# Tuning a minibinder against a bacterial sulfur carrier

The target is the sulfur carrier subunit of molybdopterin synthase from Gammaproteobacteria, a small protein that supplies sulfur for making the molybdenum cofactor.

Target sequence: MIKVVLFASLREALGKSEVEVSAEEVDRISDVISRLSQAHGDTWRESLTSENILVAINQNMVADDHPVTDGDEVAFFPPVTGG

The site spans strand residues, including Phe7, Leu54 and Phe77, and nearby loops, notably the stretch from Asn58 to His66. The binder has 64 residues and three helices.

Starting binder: SPEEAFMELLKSFPGKPLKEVLEKLENWERFFEQLVELEPDEEDYKRMLENVRLNIEQAKEMMQ

Backbone model:
Amino acid sequence: MIKVVLFASLREALGKSEVEVSAEEVDRISDVISRLSQAHGDTWRESLTSENILVAINQNMVADDHPVTDGDEVAFFPPVTGG
Amino acid sequence: SPEEAFMELLKSFPGKPLKEVLEKLENWERFFEQLVELEPDEEDYKRMLENVRLNIEQAKEMMQ
Repeated sequence: MIKVVLFASLREALGKSEVEVSAEEVDRISDVISRLSQAHGDTWRESLTSENILVAINQNMVADDHPVTDGDEVAFFPPVTGG
Repeated sequence: SPEEAFMELLKSFPGKPLKEVLEKLENWERFFEQLVELEPDEEDYKRMLENVRLNIEQAKEMMQ
């Protein structure tokens, strides 16, 4: 299982702070987002792929479509400032 | 270890110069400094800031 954690306005917009995703055929962050969209609807994909969303794996910031593995914790953070 | 975390981070930056990685890390540091200030009771934000700073140190060491 992959643990997904949502912070700040993402938690409020999507209605959950944590969910779990099966690690079967999940190799990178985009696969995690696809599984979340399949389970919870396209609003999740829209929110998690919006501009300036930040991602961490196991409390380490990552970028682009970083690899994920079974047992990982994937955290999503919305932007806090307009610039 | 801090070294292992940094090597894992570098997988997000294939073929990128360390200066570009450092600039991204410094942007992430500023982002989490703002979060810690806004929500000082959130321990996860403090741990994230600490980890970003360790990655900054690793990047600077490799550039010297």

Each design adds mutations to the parent sequence, meaning the best one so far. All structures here are computed, and every effect on binding is a prediction drawn from them rather than a measurement.

## 1. Asparagine 55 to histidine

Problem: Binder Asn55, in helix 3, hydrogen-bonds to target Asn60. Would a histidine variant bind better or worse than the parent sequence?

Solution: Worse, by prediction, and no reliable binding pose emerges. The bulkier ring may be unable to reproduce asparagine's hydrogen bond.

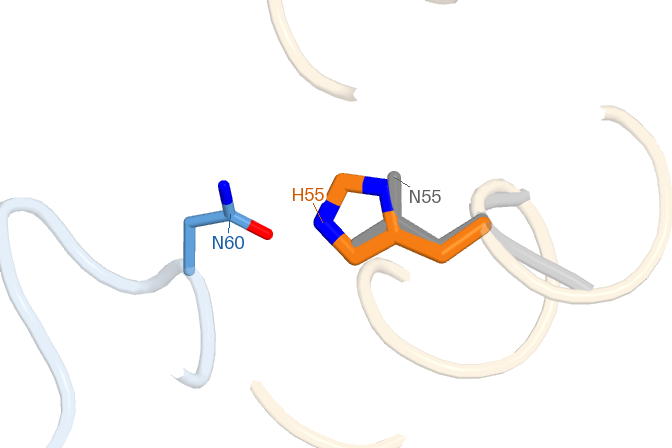
Asparagine 55 (gray) to histidine (orange), overlaid on the parent pose beside target Asn60 (blue). Throughout, dashed lines are the polar contacts of just the one model drawn; the discussion ignores those that don't recur across predictions.

## 2. Glutamate 8 to valine, asparagine 55 to glutamate

Problem: Binder Glu8, in helix 1, grazes target His66, while Asn55 bonds to target Asn60. Would this variant lose its grip?

Solution: Yes, its predicted grip loosens greatly, and its placement becomes uncertain. Glutamate cannot donate a hydrogen bond as asparagine can, though either mutation could be responsible.

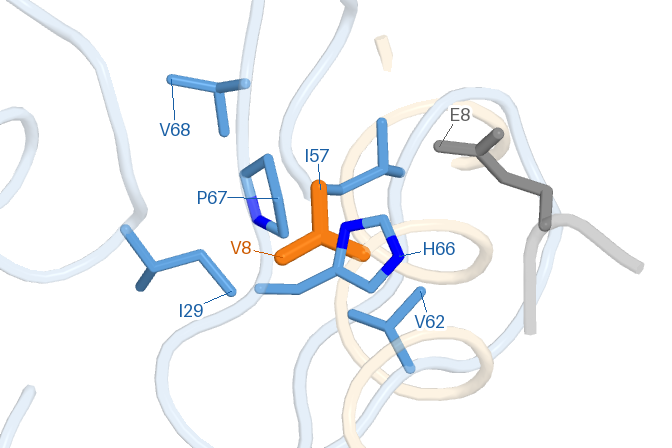
Glutamate 8 to valine, overlaid on the parent pose near target Val62 and His66.

## 3. Phenylalanine 31 to tyrosine, asparagine 51 to serine

Problem: Binder Phe31, in helix 2, rests against target Leu54, Phe77, Pro79 and Val80. Binder Asn51, in helix 3, hydrogen-bonds to the backbone of target Gln59. Do these mutations make the binder stick better?

Solution: No, predicted binding stays roughly level, and the parent sequence stays. Ser51 keeps the backbone bond, while Tyr31 loses Pro79 but bonds to the backbone of target Pro78. Both seem to preserve the essential chemistry.

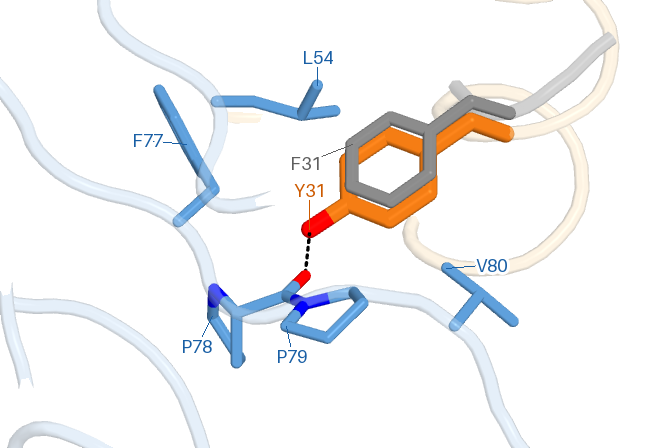
Phenylalanine 31 to tyrosine, with target Leu54 and Phe77 through Val80.

## 4. Phenylalanine 32 to tryptophan, asparagine 55 to phenylalanine

Problem: Binder Phe32, in helix 2, sits against target Met61 and Phe77, and binder Asn55 bonds to target Asn60. Would a variant with these larger side chains bind better or worse?

Solution: Far worse, by prediction, with no dependable pose. Tryptophan may crowd the site and phenylalanine cannot make the hydrogen bond, but their effects are not separable here.

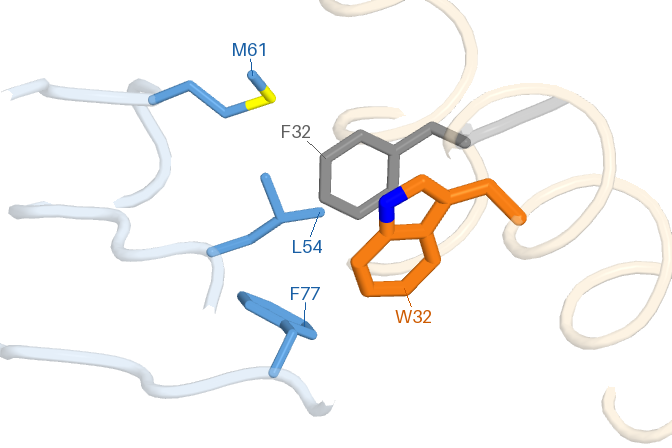
Phenylalanine 32 to tryptophan, with target Leu54, Met61 and Phe77.

## 5. Phenylalanine 32 to isoleucine

Problem: Only binder Phe32, the neighbor of target Met61 and Phe77, changes here. Would isoleucine loosen the grip?

Solution: Yes, the computed grip weakens sharply, and the binder has no clear placement. Hydrophobicity alone seems insufficient: this patch probably suits the reach and flat face of a ring.

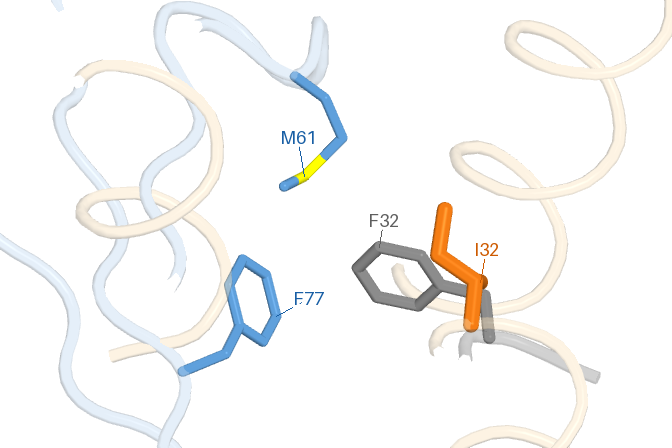
Phenylalanine 32 to isoleucine, overlaid on the parent pose beside target Met61 and Phe77.

## 6. Asparagine 51 to lysine

Problem: Binder Asn51 bonds to the backbone of target Gln59. Does lysine make the binder stick better?

Solution: No, predicted binding is much worse, and the pose is unreliable. Since serine is tolerated in design 3, this spot may need a short, neutral, polar side chain.

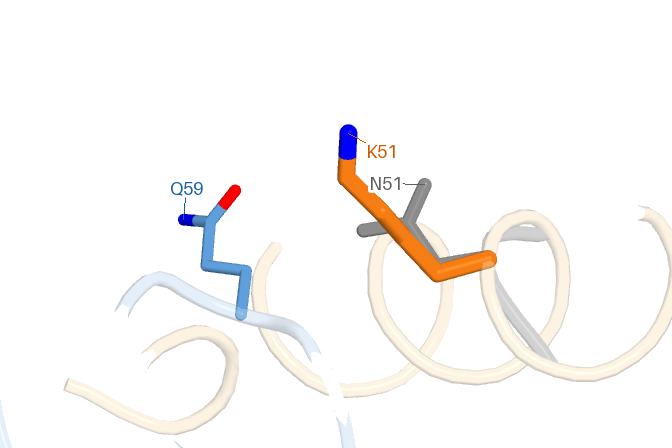
Asparagine 51 to lysine, overlaid on the parent pose beside target Gln59.

## 7. Methionine 48 to glutamine

Problem: Binder Met48, in helix 3, nestles among target Ala56, Gln59, Met61 and Phe77. Would a glutamine variant bind better or worse?

Solution: Worse than the parent sequence, by prediction, and without a trustworthy pose. Glutamine is similar in length, but its polar amide is probably costly to bury on this largely greasy surface.

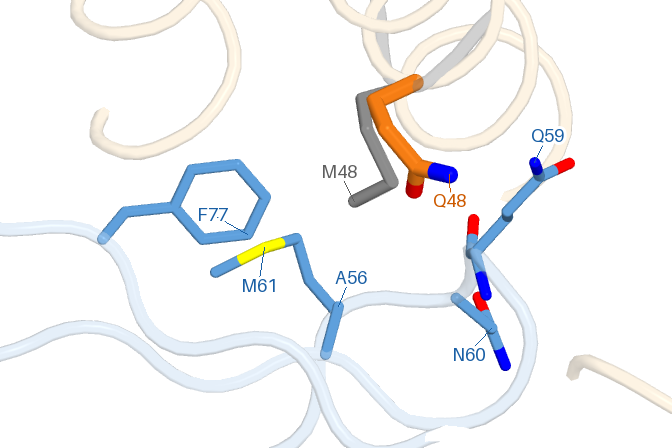
Methionine 48 to glutamine, overlaid on the parent pose near target Ala56, Gln59, Met61 and Phe77.

## 8. Leucine 9 to methionine, leucine 35 to lysine

Problem: Binder Leu9, in helix 1, brushes target Asn60, Met61 and Val62. Binder Leu35, in helix 2, leans on target Val80. Would this variant lose its grip?

Solution: No, its predicted grip tightens greatly, and it becomes the parent sequence. Met9 lightly touches target Asn60, Met61 and His66, and Lys35 still meets Val80. These similar contacts do not explain the gain, and neither mutation can be credited alone.

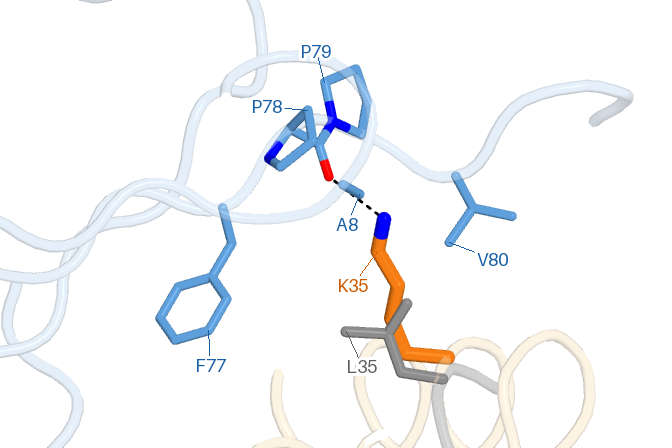
Leucine 35 to lysine, with target Ala8 and Phe77 through Val80.

## 9. Methionine 48 to valine

Problem: Binder Met48 contacts target Ala56, Gln59, Met61 and Phe77. Does the smaller valine make the binder stick better?

Solution: Yes, predicted binding improves, and the mutation is carried forward. Val48 touches only Gln59 and Met61. New hydrogen bonds join the binder's Glu8 backbone to target His66 and binder Asp44 to target Gln59, while binder Phe31 loses target Phe77. A compact, nonpolar residue may let the helices settle differently.

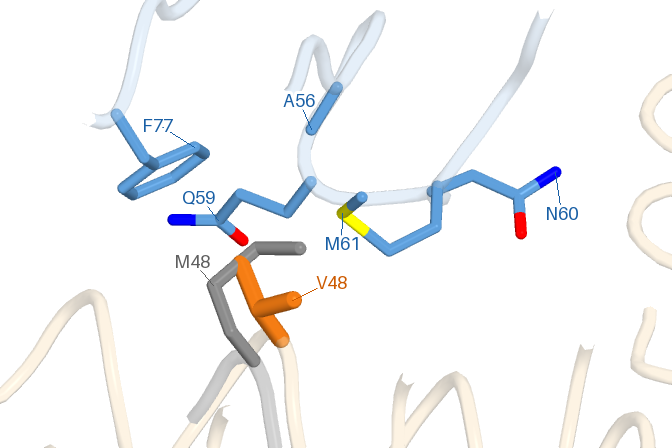
Methionine 48 to valine, with target Ala56, Gln59, Met61 and Phe77.

## 10. Phenylalanine 31 to threonine, valine 52 to isoleucine

Problem: Binder Phe31 now covers target Leu54, Pro79 and Val80. Binder Val52, in helix 3, touches target Met61. Would this variant bind the target better or worse than the parent sequence?

Solution: Far worse, by prediction, with no settled pose. Threonine may leave hydrophobic surface uncovered, isoleucine may crowd Met61, or both.

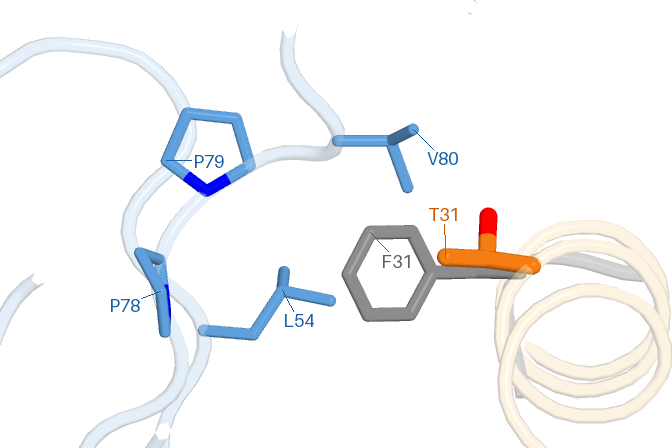
Phenylalanine 31 to threonine, overlaid on the parent pose near target Leu54, Pro79 and Val80.

## 11. Methionine 7 to glutamate, asparagine 55 to histidine

Problem: Binder Met7, in helix 1, has no consistent target contact, whereas Asn55 bonds to target Asn60. Would this variant lose its grip?

Solution: Yes, its modelled grip loosens. Glu7 likewise finds no steady partner, and His55 only grazes Asn60. That target residue gains a bond with binder Asn51 but loses one with the binder's Ala5 backbone. Design 1 makes histidine the likelier cause.

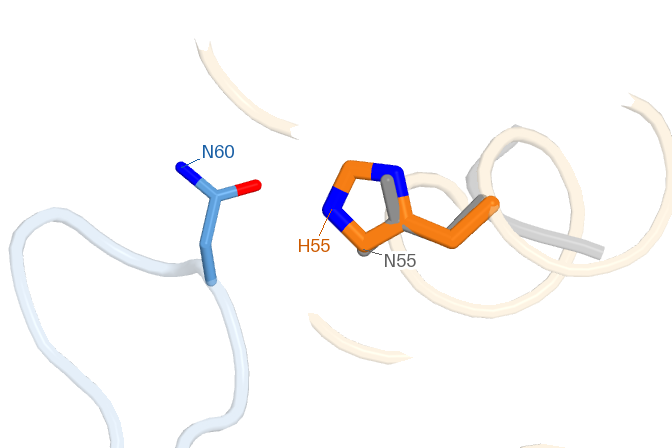
Asparagine 55 to histidine, with target Asn60.

## 12. Phenylalanine 31 to threonine

Problem: Binder Phe31 lies against target Leu54, Pro79 and Val80. Does threonine on its own make the binder stick better?

Solution: No, predicted binding is much worse, and the pose is uncertain. This mutation alone could account for design 10. Threonine is probably too short and polar for this patch.

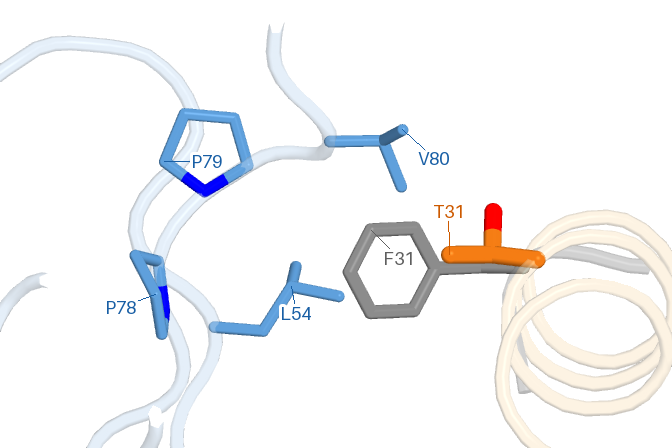
Phenylalanine 31 to threonine, overlaid on the parent pose beside target Leu54 and Pro78 through Val80.

## 13. Valine 52 to isoleucine, asparagine 55 to histidine

Problem: Binder Val52 touches target Met61, and binder Asn55 bonds to target Asn60. Would this variant bind better or worse?

Solution: Far worse, by prediction, with no convincing placement. The drop exceeds those of the other His55 designs, hinting that extra bulk at position 52 adds harm.

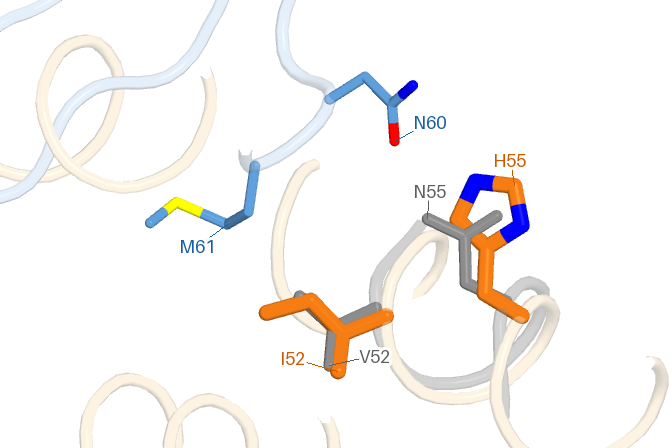
Valine 52 to isoleucine and asparagine 55 to histidine, overlaid on the parent pose beside target Asn60 and Met61.

## 14. Phenylalanine 32 to tryptophan, asparagine 51 to tyrosine

Problem: Binder Phe32 meets target Met61 and Phe77, and binder Asn51 bonds to the target's Gln59 backbone. Would these larger residues loosen the grip?

Solution: Yes, the expected grip weakens severely, and no reliable pose remains. Either ring could be too large for its space.

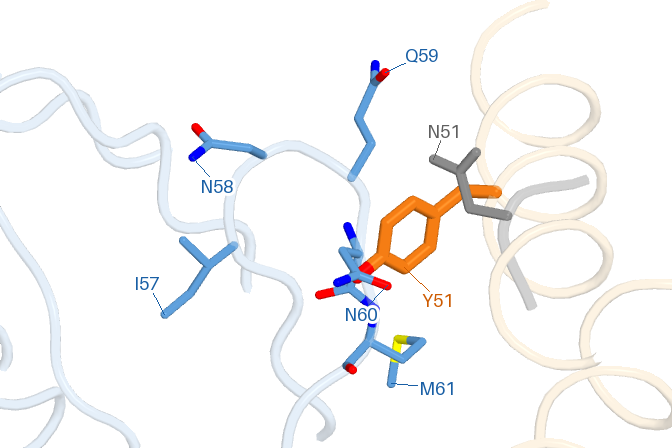
Asparagine 51 to tyrosine, overlaid on the parent pose near target Ile57 through Met61.

## 15. Phenylalanine 31 to methionine, aspartate 44 to tryptophan

Problem: Binder Phe31 contacts target Leu54, Pro79 and Val80. Binder Asp44, in helix 3, touches target Phe7 and bonds to Gln59. Do these mutations make the binder stick better?

Solution: Yes, computed binding improves, and both join the parent sequence. Trp44 spreads across target Phe7, Gln59, Glu73, Ala75 and Phe77. Met31 keeps only target Leu54, which now meets binder Phe32 instead of Trp28. The broad tryptophan ring plausibly helps by covering the strands, though neither mutation is tested alone.

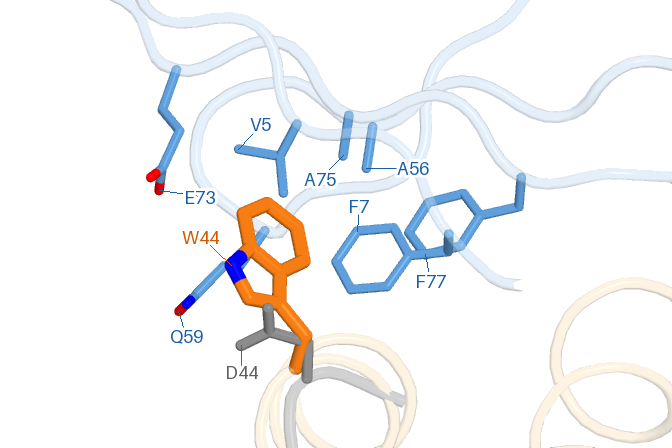
Aspartate 44 to tryptophan, with target Phe7, Gln59, Glu73, Ala75 and Phe77.

## 16. Glutamate 42 to aspartate, valine 48 to serine

Problem: Binder Glu42, in a loop, touches target Phe7 and forms a salt bridge with target Arg11. Binder Val48 rests on target Gln59 and Met61. Would this variant bind better or worse?

Solution: Far worse, by prediction. Asp42 keeps Phe7 but loses the salt bridge, and Ser48 merely skims target Ala56, Gln59 and Phe77. Shorter reach and lost hydrophobic packing may both contribute.

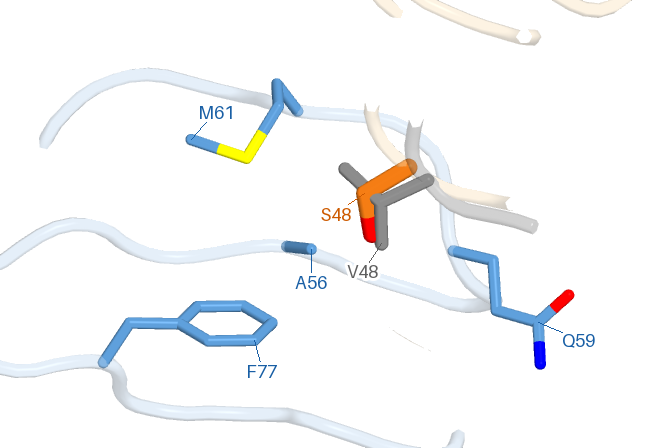
Valine 48 to serine, with target Ala56, Gln59, Met61 and Phe77.

## 17. Phenylalanine 13 to valine

Problem: Binder Phe13, in the loop after helix 1, now makes only slight contact with target Ala63. Would valine loosen the grip?

Solution: Yes, the predicted grip loosens greatly. Val13 still brushes Ala63, while binder Lys11 loses target His66. These small changes hardly explain the drop, so the ring may support the binder's own fold.

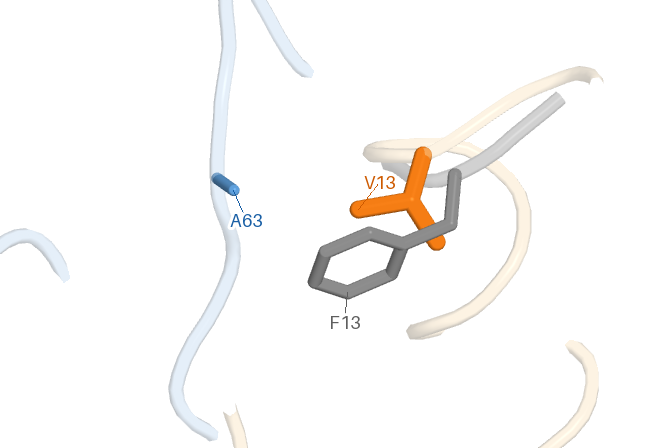
Phenylalanine 13 to valine, with target Ala63.

## What this target wants

Design 15 is the best overall, with far better predicted binding than the start. It carries leucine 9 to methionine, phenylalanine 31 to methionine, leucine 35 to lysine, aspartate 44 to tryptophan and methionine 48 to valine.

Final binder: SPEEAFMEMLKSFPGKPLKEVLEKLENWERMFEQKVELEPDEEWYKRVLENVRLNIEQAKEMMQ

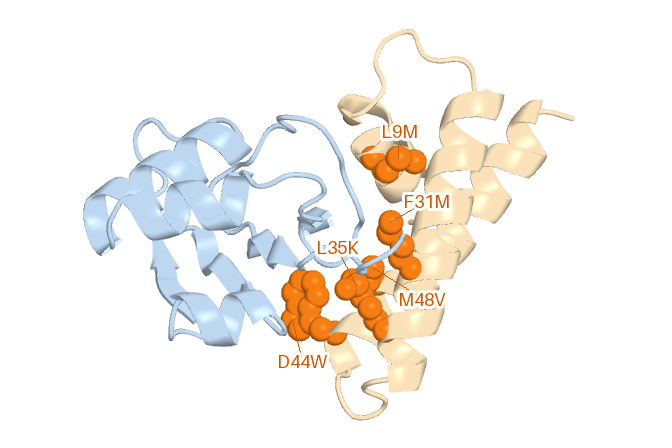
The final complex, with the target pale blue, the binder pale orange and the mutated side chains as orange spheres.

The predictions favor a hydrophobic center, with binder Trp28, Met31, Phe32, Val48 and Val52 together covering target Leu54, Met61 and Phe77. Position 32 does best with phenylalanine, 48 with a compact nonpolar residue, and 31 with a sizable, mostly hydrophobic one. Alongside them, the binder's aromatic Trp44 and Tyr45 cover target Phe7 and Phe77.

Polar contacts surround that center. The favored binder has asparagine at 55 for target Asn60, a short hydrogen-bonding residue at 51 for the target's Gln59 backbone, and glutamate at 42 to reach target Arg11. Binder Ser12 and Lys35 also bond to the target backbone, at Ala63 and Pro78 respectively.

The predictions argue against polar residues at binder position 48, threonine at 31, isoleucine at 32, valine at 13, long side chains at 51 and replacing Asn55. Tryptophan at 32, isoleucine at 52 and aspartate at 42 also look risky, although each appears only alongside another mutation.